# Redesigning a minibinder against UreE

Our target was the urease accessory protein UreE from Rhodobacter capsulatus: MSLMHRASRVLPAGGWSGAADHIALDYEARFLRRKRLVAASGAEFLVDLPEVTNLRGGEAFALEDGRLIEVRCGLEPVLVVTGDLTRLAWHVGNRHTPCQIEPDRLLIRDDHVLETMLRGLGARVERRMEPFRPESGAYGSGRTMGHDHGPFHVHA

We started from this 88-residue minibinder: MFRFRRNMSPEEFREYLDAFREHLERHYAGDKLGRQLLSVVNNADGIKNEDELIERFASKYGLSESEALDFVSEVEQSIARELRRRAR

In silico complex, binder last:
Amino acid sequence: MSLMHRASRVLPAGGWSGAADHIALDYEARFLRRKRLVAASGAEFLVDLPEVTNLRGGEAFALEDGRLIEVRCGLEPVLVVTGDLTRLAWHVGNRHTPCQIEPDRLLIRDDHVLETMLRGLGARVERRMEPFRPESGAYGSGRTMGHDHGPFHVHA
Amino acid sequence: MFRFRRNMSPEEFREYLDAFREHLERHYAGDKLGRQLLSVVNNADGIKNEDELIERFASKYGLSESEALDFVSEVEQSIARELRRRAR
């Protein structure tokens, strides 16, 4: 069966110019390996990456025909958290929750259990639609989840 | 370490099918396409890679290749997201 154009590579932010098209992907949608997607222009393409990849805003899919499709972080429901940010960030991190840290606020994905916990700690919490760009890991990785995956892998 | 990859060794592909079977049984038992894909996974003799799995699934149940690819990709992504969550 003839297939639509395929993207088997992702170019890093700053490593390309001149994208003719773009696609907005929220946090969960940026974690993929193989999926049919529709760009802003309406063009269908098949993402078919060598392994599961955690895409970042500002990267680009490189299609086999030479076109580039910019990845943008899509709007999604987030909780905007203000208050004693140092203490609040510690509690969010203690629960292994992806968290975007800004000088004057934290963002987490909309979660009613975490919302209740944060309000109980004295935080102001506001629900908004914003791009979500959580902090990456301390070692700068996070492109793929290539390490221990629990019961899905057997350790020797 | 196991990863969802485009090119898998025969051993990696057996692990892929095992992961699909377990996940479909746990999370897709109430989904018609999930039960249908599980049937293909359980009768995977002669299937050597993802593309052949998708082709067999589409052929057996009268799906387009796009429909079959979409569902297999959805299940794979569901498994990958669960693994990411556990690694946190």
């Amino acid at each position: 069966m003839s297939l639509m154009h395929r993207a088997s590579r992702v170019l890093p932010a700053g490593g390309w110019s001149g994208a003719a098209d773009h696609i907005a992907l929220d946090y969960e949608a940026r974690f993929l390996r193989r999926k049919r997607l529709v760009a802003a222009s309406g063009a269908e393409f098949l993402v078919d990456l060598p392994e599961v990849t955690n895409l970042r805003g500002g990267e680009a899919f490189a299609l086999e025909d030479g076109r580039l499709i910019e990845v943008r972080c899509g709007l999604e429901p987030v909780l905007v958290v203000t208050g004693d940010l140092t203490r609040l960030a510690w509690h969010v991190g203690n629960r292994h929750t992806p968290c975007q840290i800004e000088p004057d606020r934290l963002l987490i994905r909309d979660d009613h259990v975490l919302e209740t916990m944060l309000r109980g700690l004295g935080a102001r919490v506001e629900r908004r639609m914003e791009p979500f760009r959580p902090e990456s890991g301390a070692y700068g990785s996070g492109r793929t989840m290539g390490h221990d995956h629990g019961p899905f892998h057997v350790h020797a | 370490m196991f990863r969802f990859r485009r090119n898998m060794s025969p051993e990696e592909f057996r692990e892929y099918l095992d992961a699909f079977r377990e996940h479909l049984e746990r999370h897709y038992a109430g989904d018609k396409l999930g039960r249908q894909l599980l049937s293909v996974v359980n009768n995977a003799d002669g299937i050597k890679n993802e593309d052949e799995l998708i082709e067999r699934f589409a052929s057996k149940y009268g799906l387009s290749e796009s429909e079959a690819l979409d569902f297999v990709s959805e299940v794979e992504q569901s498994i990958a997201r669960e693994l990411r969550r556990r690694a946190r």

Let's look at the site. The target offered three arginines, R33, R34 and R36, which paired with the binder's acidic E50, D51, D70 and E76. The binder's fourth helix lay across target L46, F31 and E28, while its N-terminal loop made backbone hydrogen bonds with target P50 and V52.

All structures and outcomes here came from comparing computed models, not from measurements. Each design was judged against the best one so far, which I'll call the parent.

## R5→G

When R5→G was modeled, the complex was essentially unaffected. In the binder's N-terminal loop, R5 had only grazed target R33, P50 and E51, and glycine still brushed R33. The side chain apparently contributed little, and the parent stayed.

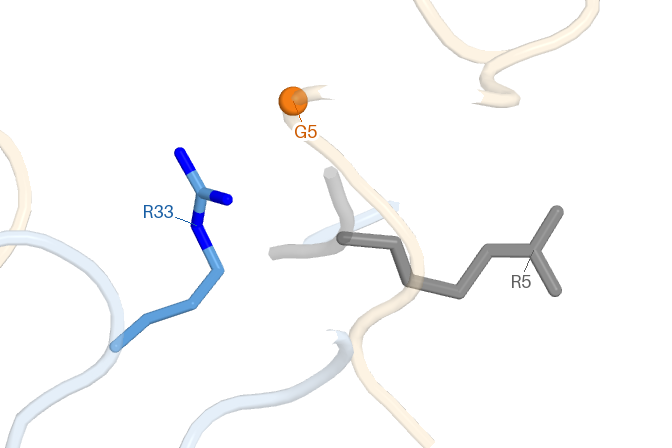
R5→G near target R33, with the old binder laid onto the new pose, the old side chain gray, the new residue orange and the target's residues blue. Each close-up shows one of several predicted models, with close polar atoms joined by dashes; the text goes by what most predictions agree on, which may be fewer bonds.

## R84→F

R84→F made for a worse predicted binder and was dropped. From the fourth helix, the arginine had rested against target Y27, F31 and M145 and formed a salt bridge with E28. Phenylalanine kept only F31 and M145, suggesting that a ring could not replace arginine's reach and polar tip.

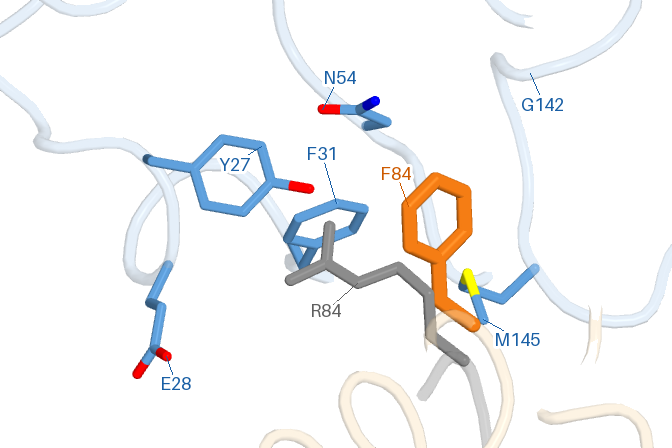
R84→F among target Y27, E28, F31 and M145.

## R5→V and E25→R

With R5→V and E25→R applied, predicted binding was maintained. Valine skimmed target R33, P50 and E51 just as arginine had, and binder position 25, in the first helix, had no lasting target contact before or after. Neither change was kept.

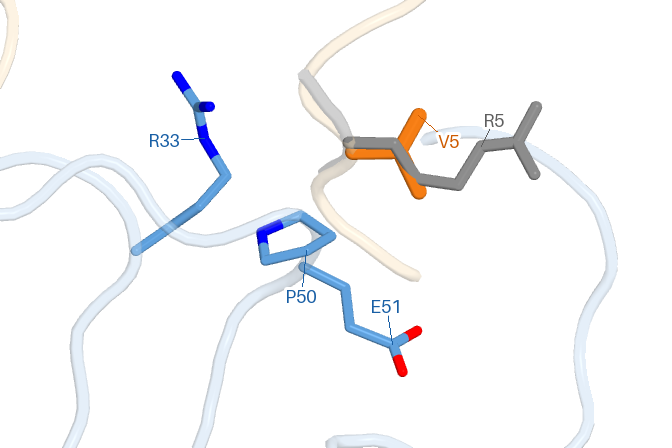
R5→V beside target R33, P50 and E51.

## S66→W

When S66→W was modeled, the complex was stabilized, and this design became the parent. The small serine in the fourth helix had touched only target R36. Tryptophan kept that contact and also reached target M1, M4 and L46. Its broad ring probably covered hydrophobic surface that serine had left exposed.

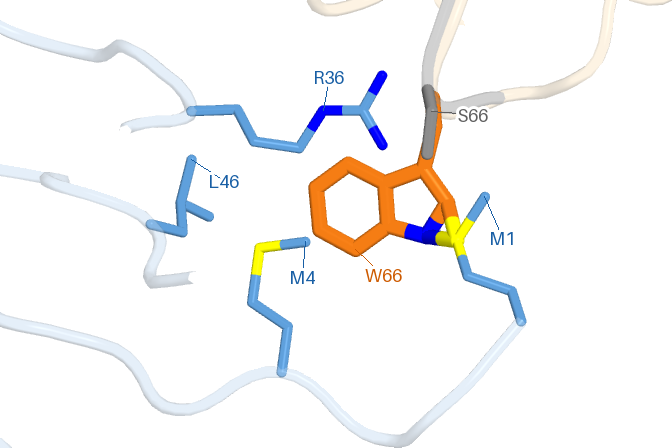
S66→W with target M1, M4, R36 and L46.

## R88→T

R88→T made for a practically unchanged binder in the prediction, so the parent stayed. The binder's last residue gave up a hydrogen bond to target Y27 and contacts with H96 and P98, settling against S141 instead. Those original contacts seemed replaceable.

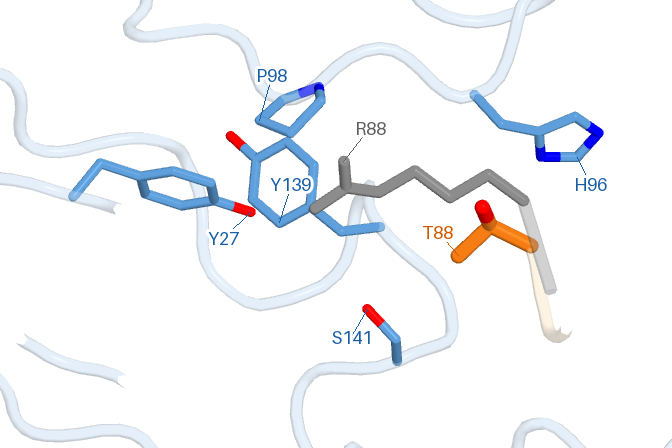
R88→T with target Y27, H96, P98 and S141.

## E50→D

With E50→D applied, binding was expected to hold steady, and the change was not kept. In the third helix, the shorter aspartate preserved both salt bridges to target R33 and R34. Here the charge presumably mattered more than the length.

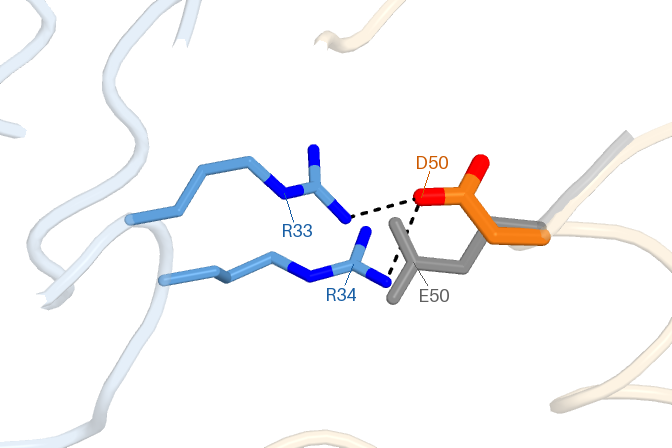
E50→D beside target R33 and R34.

## Q77→Y and R88→I

When Q77→Y and R88→I were modeled, the complex was greatly destabilized, and both were dropped. Q77, in the fourth helix, had hydrogen-bonded to the backbone of target F31. Tyrosine added bonds to the backbone of target E28 and A29 and leaned on F31 and L32. Binder I88 kept target H96 and gained H149, but lost Y27 and P98.

Notice that tyrosine's extra contacts did not save the design. The binder shifted, and its F4 lost hold of target V52. The bulky ring may have forced that move, although the two changes were not separated.

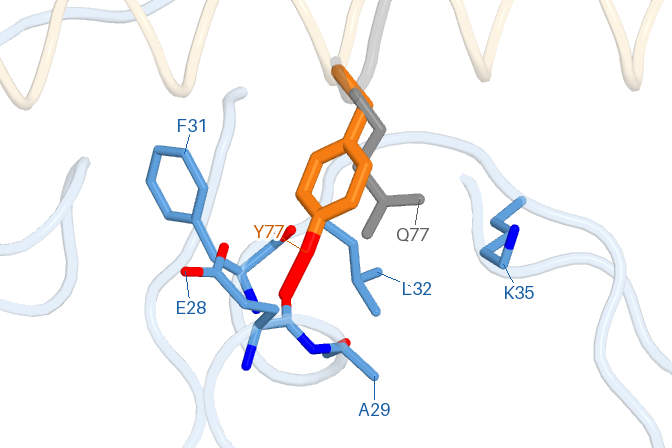
Q77→Y with target E28, A29, F31 and L32.

## Q77→T

Q77→T made for a predicted binder much like the parent, which stayed. Threonine lost the hydrogen bond to target F31 and scarcely reached that residue. Either the bond was dispensable, or new contacts from the binder's N-terminal loop compensated.

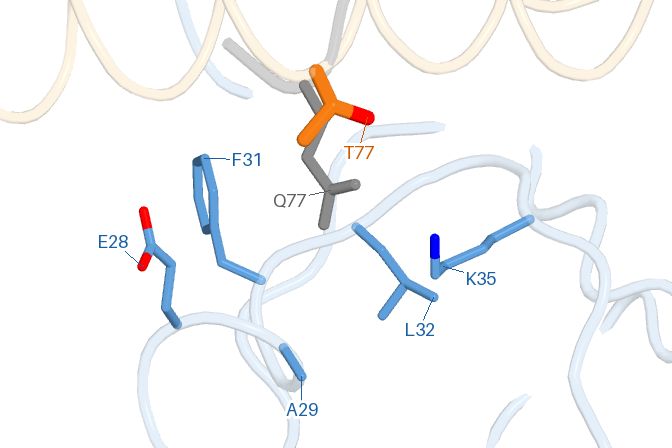
Q77→T near target E28, F31, L32 and K35.

## F4→K and R84→L

With F4→K and R84→L applied, predicted binding was sharply reduced, and neither was kept. F4 had held target V52 through both packing and a backbone hydrogen bond, whereas lysine merely brushed target R6 and R34. Binder L84 touched target F31 and M145 but, like phenylalanine earlier, lost Y27 and E28. The pose shifted, and either change could have been responsible.

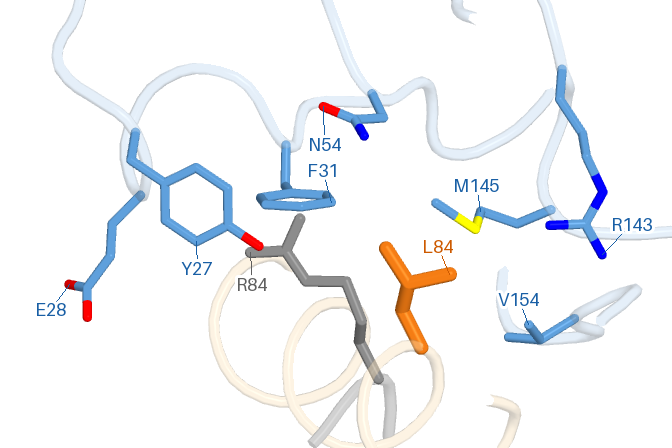
R84→L among target Y27, E28, F31 and M145.

## D70→E

When D70→E was modeled, the complex was strongly destabilized, so the parent stayed. Both acids bridged from the fourth helix to target R36, so that contact alone did not explain the result. The binder moved, however, and its N-terminal loop lost contacts with target D48, E51 and V52. Perhaps the original pose could not accommodate the extra methylene.

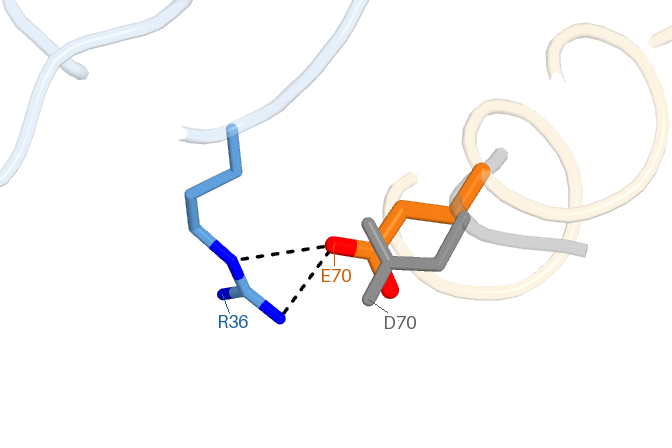
D70→E beside target R36.

## D51→Y and L83→F

Together, D51→Y and L83→F made for a worse predicted binder and were dropped. In the third helix, tyrosine traded a salt bridge with target R34 for a hydrogen bond to D48. In the fourth, leucine had grazed target M145, while phenylalanine lay against F152 and V154. The pose shifted again. Losing the charge pair was a plausible cost, but neither change was tested alone.

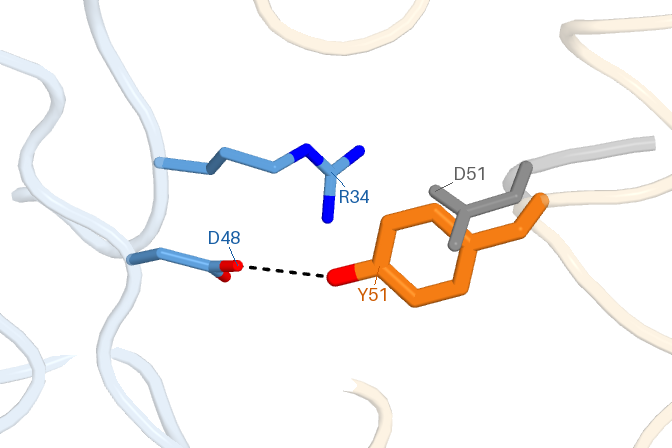
D51→Y with target R34 and D48.

## R5→Y

With R5→Y applied, computed binding was maintained, and the parent stayed. In this parent, the arginine rested on target E51. Tyrosine instead made a backbone hydrogen bond with target P50, while binder R6 lost its own. Like glycine and valine, it suggested that position 5 was tolerant.

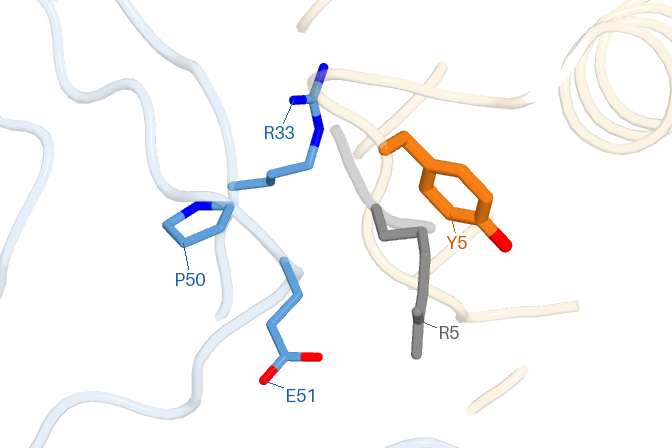
R5→Y beside target R33, P50 and E51.

## R6→A and A80→I

When R6→A and A80→I were modeled, the complex was slightly stabilized, and both joined W66 in the new parent. Binder A6 kept the backbone hydrogen bond with target P50 but lost arginine's packing there and its bond to D48. In the fourth helix, I80 touched target F31 and V52, as alanine had, and may have filled the space better, though neither change could be credited alone.

Meanwhile, binder R84 exchanged its salt bridge with target E28 for a hydrogen bond to N54, so that bridge was apparently not essential.

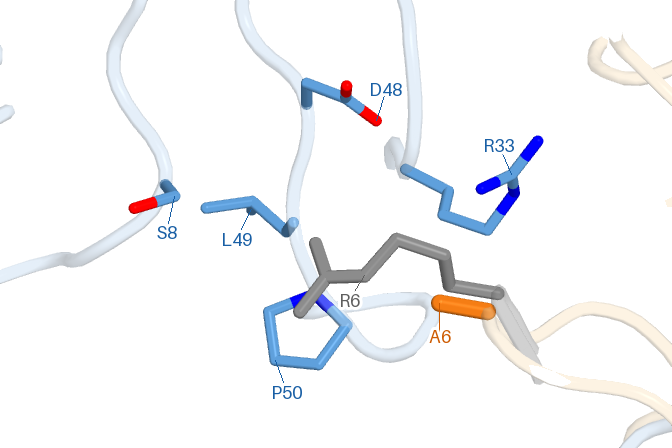
R6→A near target D48, L49 and P50.

## Q77→N

Q77→N made for a better predicted binder and was carried forward. In the parent, glutamine had bonded to the backbone of target E28 and F31 and touched L32. Asparagine bonded to the backbone of target R34 instead, and the pose shifted. The shorter amide may have allowed a better seating, with a hydrogen bond that threonine had not supplied.

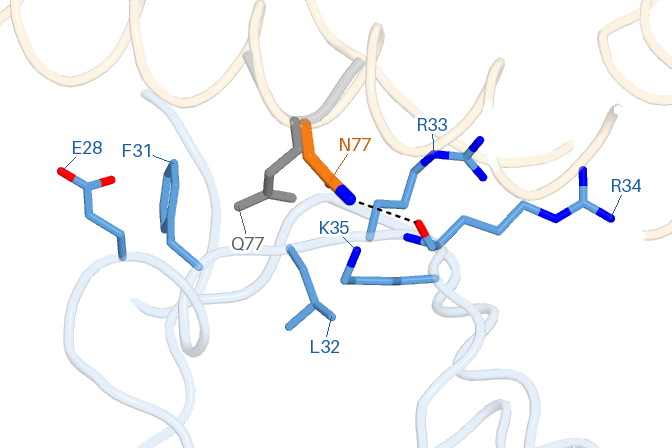
Q77→N with target E28, F31, L32 and R34.

## R6→A, S66→W, Q77→N and A80→I together

The best design carried these four changes and was predicted to bind far better than the start: MFRFRANMSPEEFREYLDAFREHLERHYAGDKLGRQLLSVVNNADGIKNEDELIERFASKYGLSEWEALDFVSEVENSIIRELRRRAR

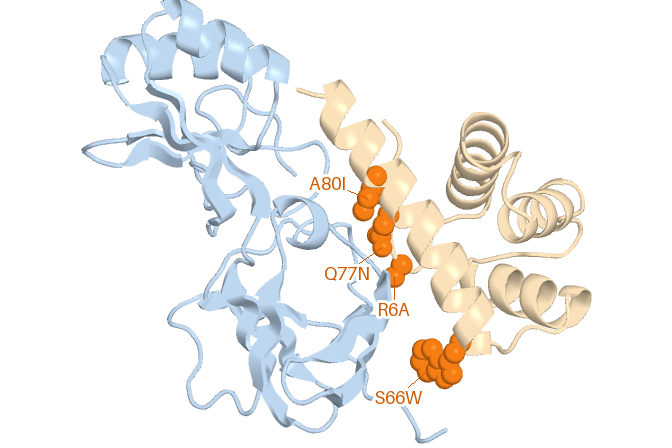
The whole final complex, with the target pale blue, the binder pale orange and the changed side chains as orange spheres.

So what did this target want? The predictions favored acids facing its arginines: binder E50, D51 and E76 at target R33 and R34, and binder D70 at target R36. Position 50 accepted either acid, while position 70 strongly preferred aspartate.

Along the fourth helix, they favored a large aromatic at 66 over target M1, M4 and L46, a short amide at 77 reaching the target's backbone, and arginine at 84 against target Y27 and F31. Isoleucine at 80 with alanine at 6 helped slightly, and position 5 accepted everything tried.

The predictions argued against lengthening binder D70 or making R84 hydrophobic. Less certainly, because these came paired with other changes, they also disfavored tyrosine at 51 or 77 and lysine at 4.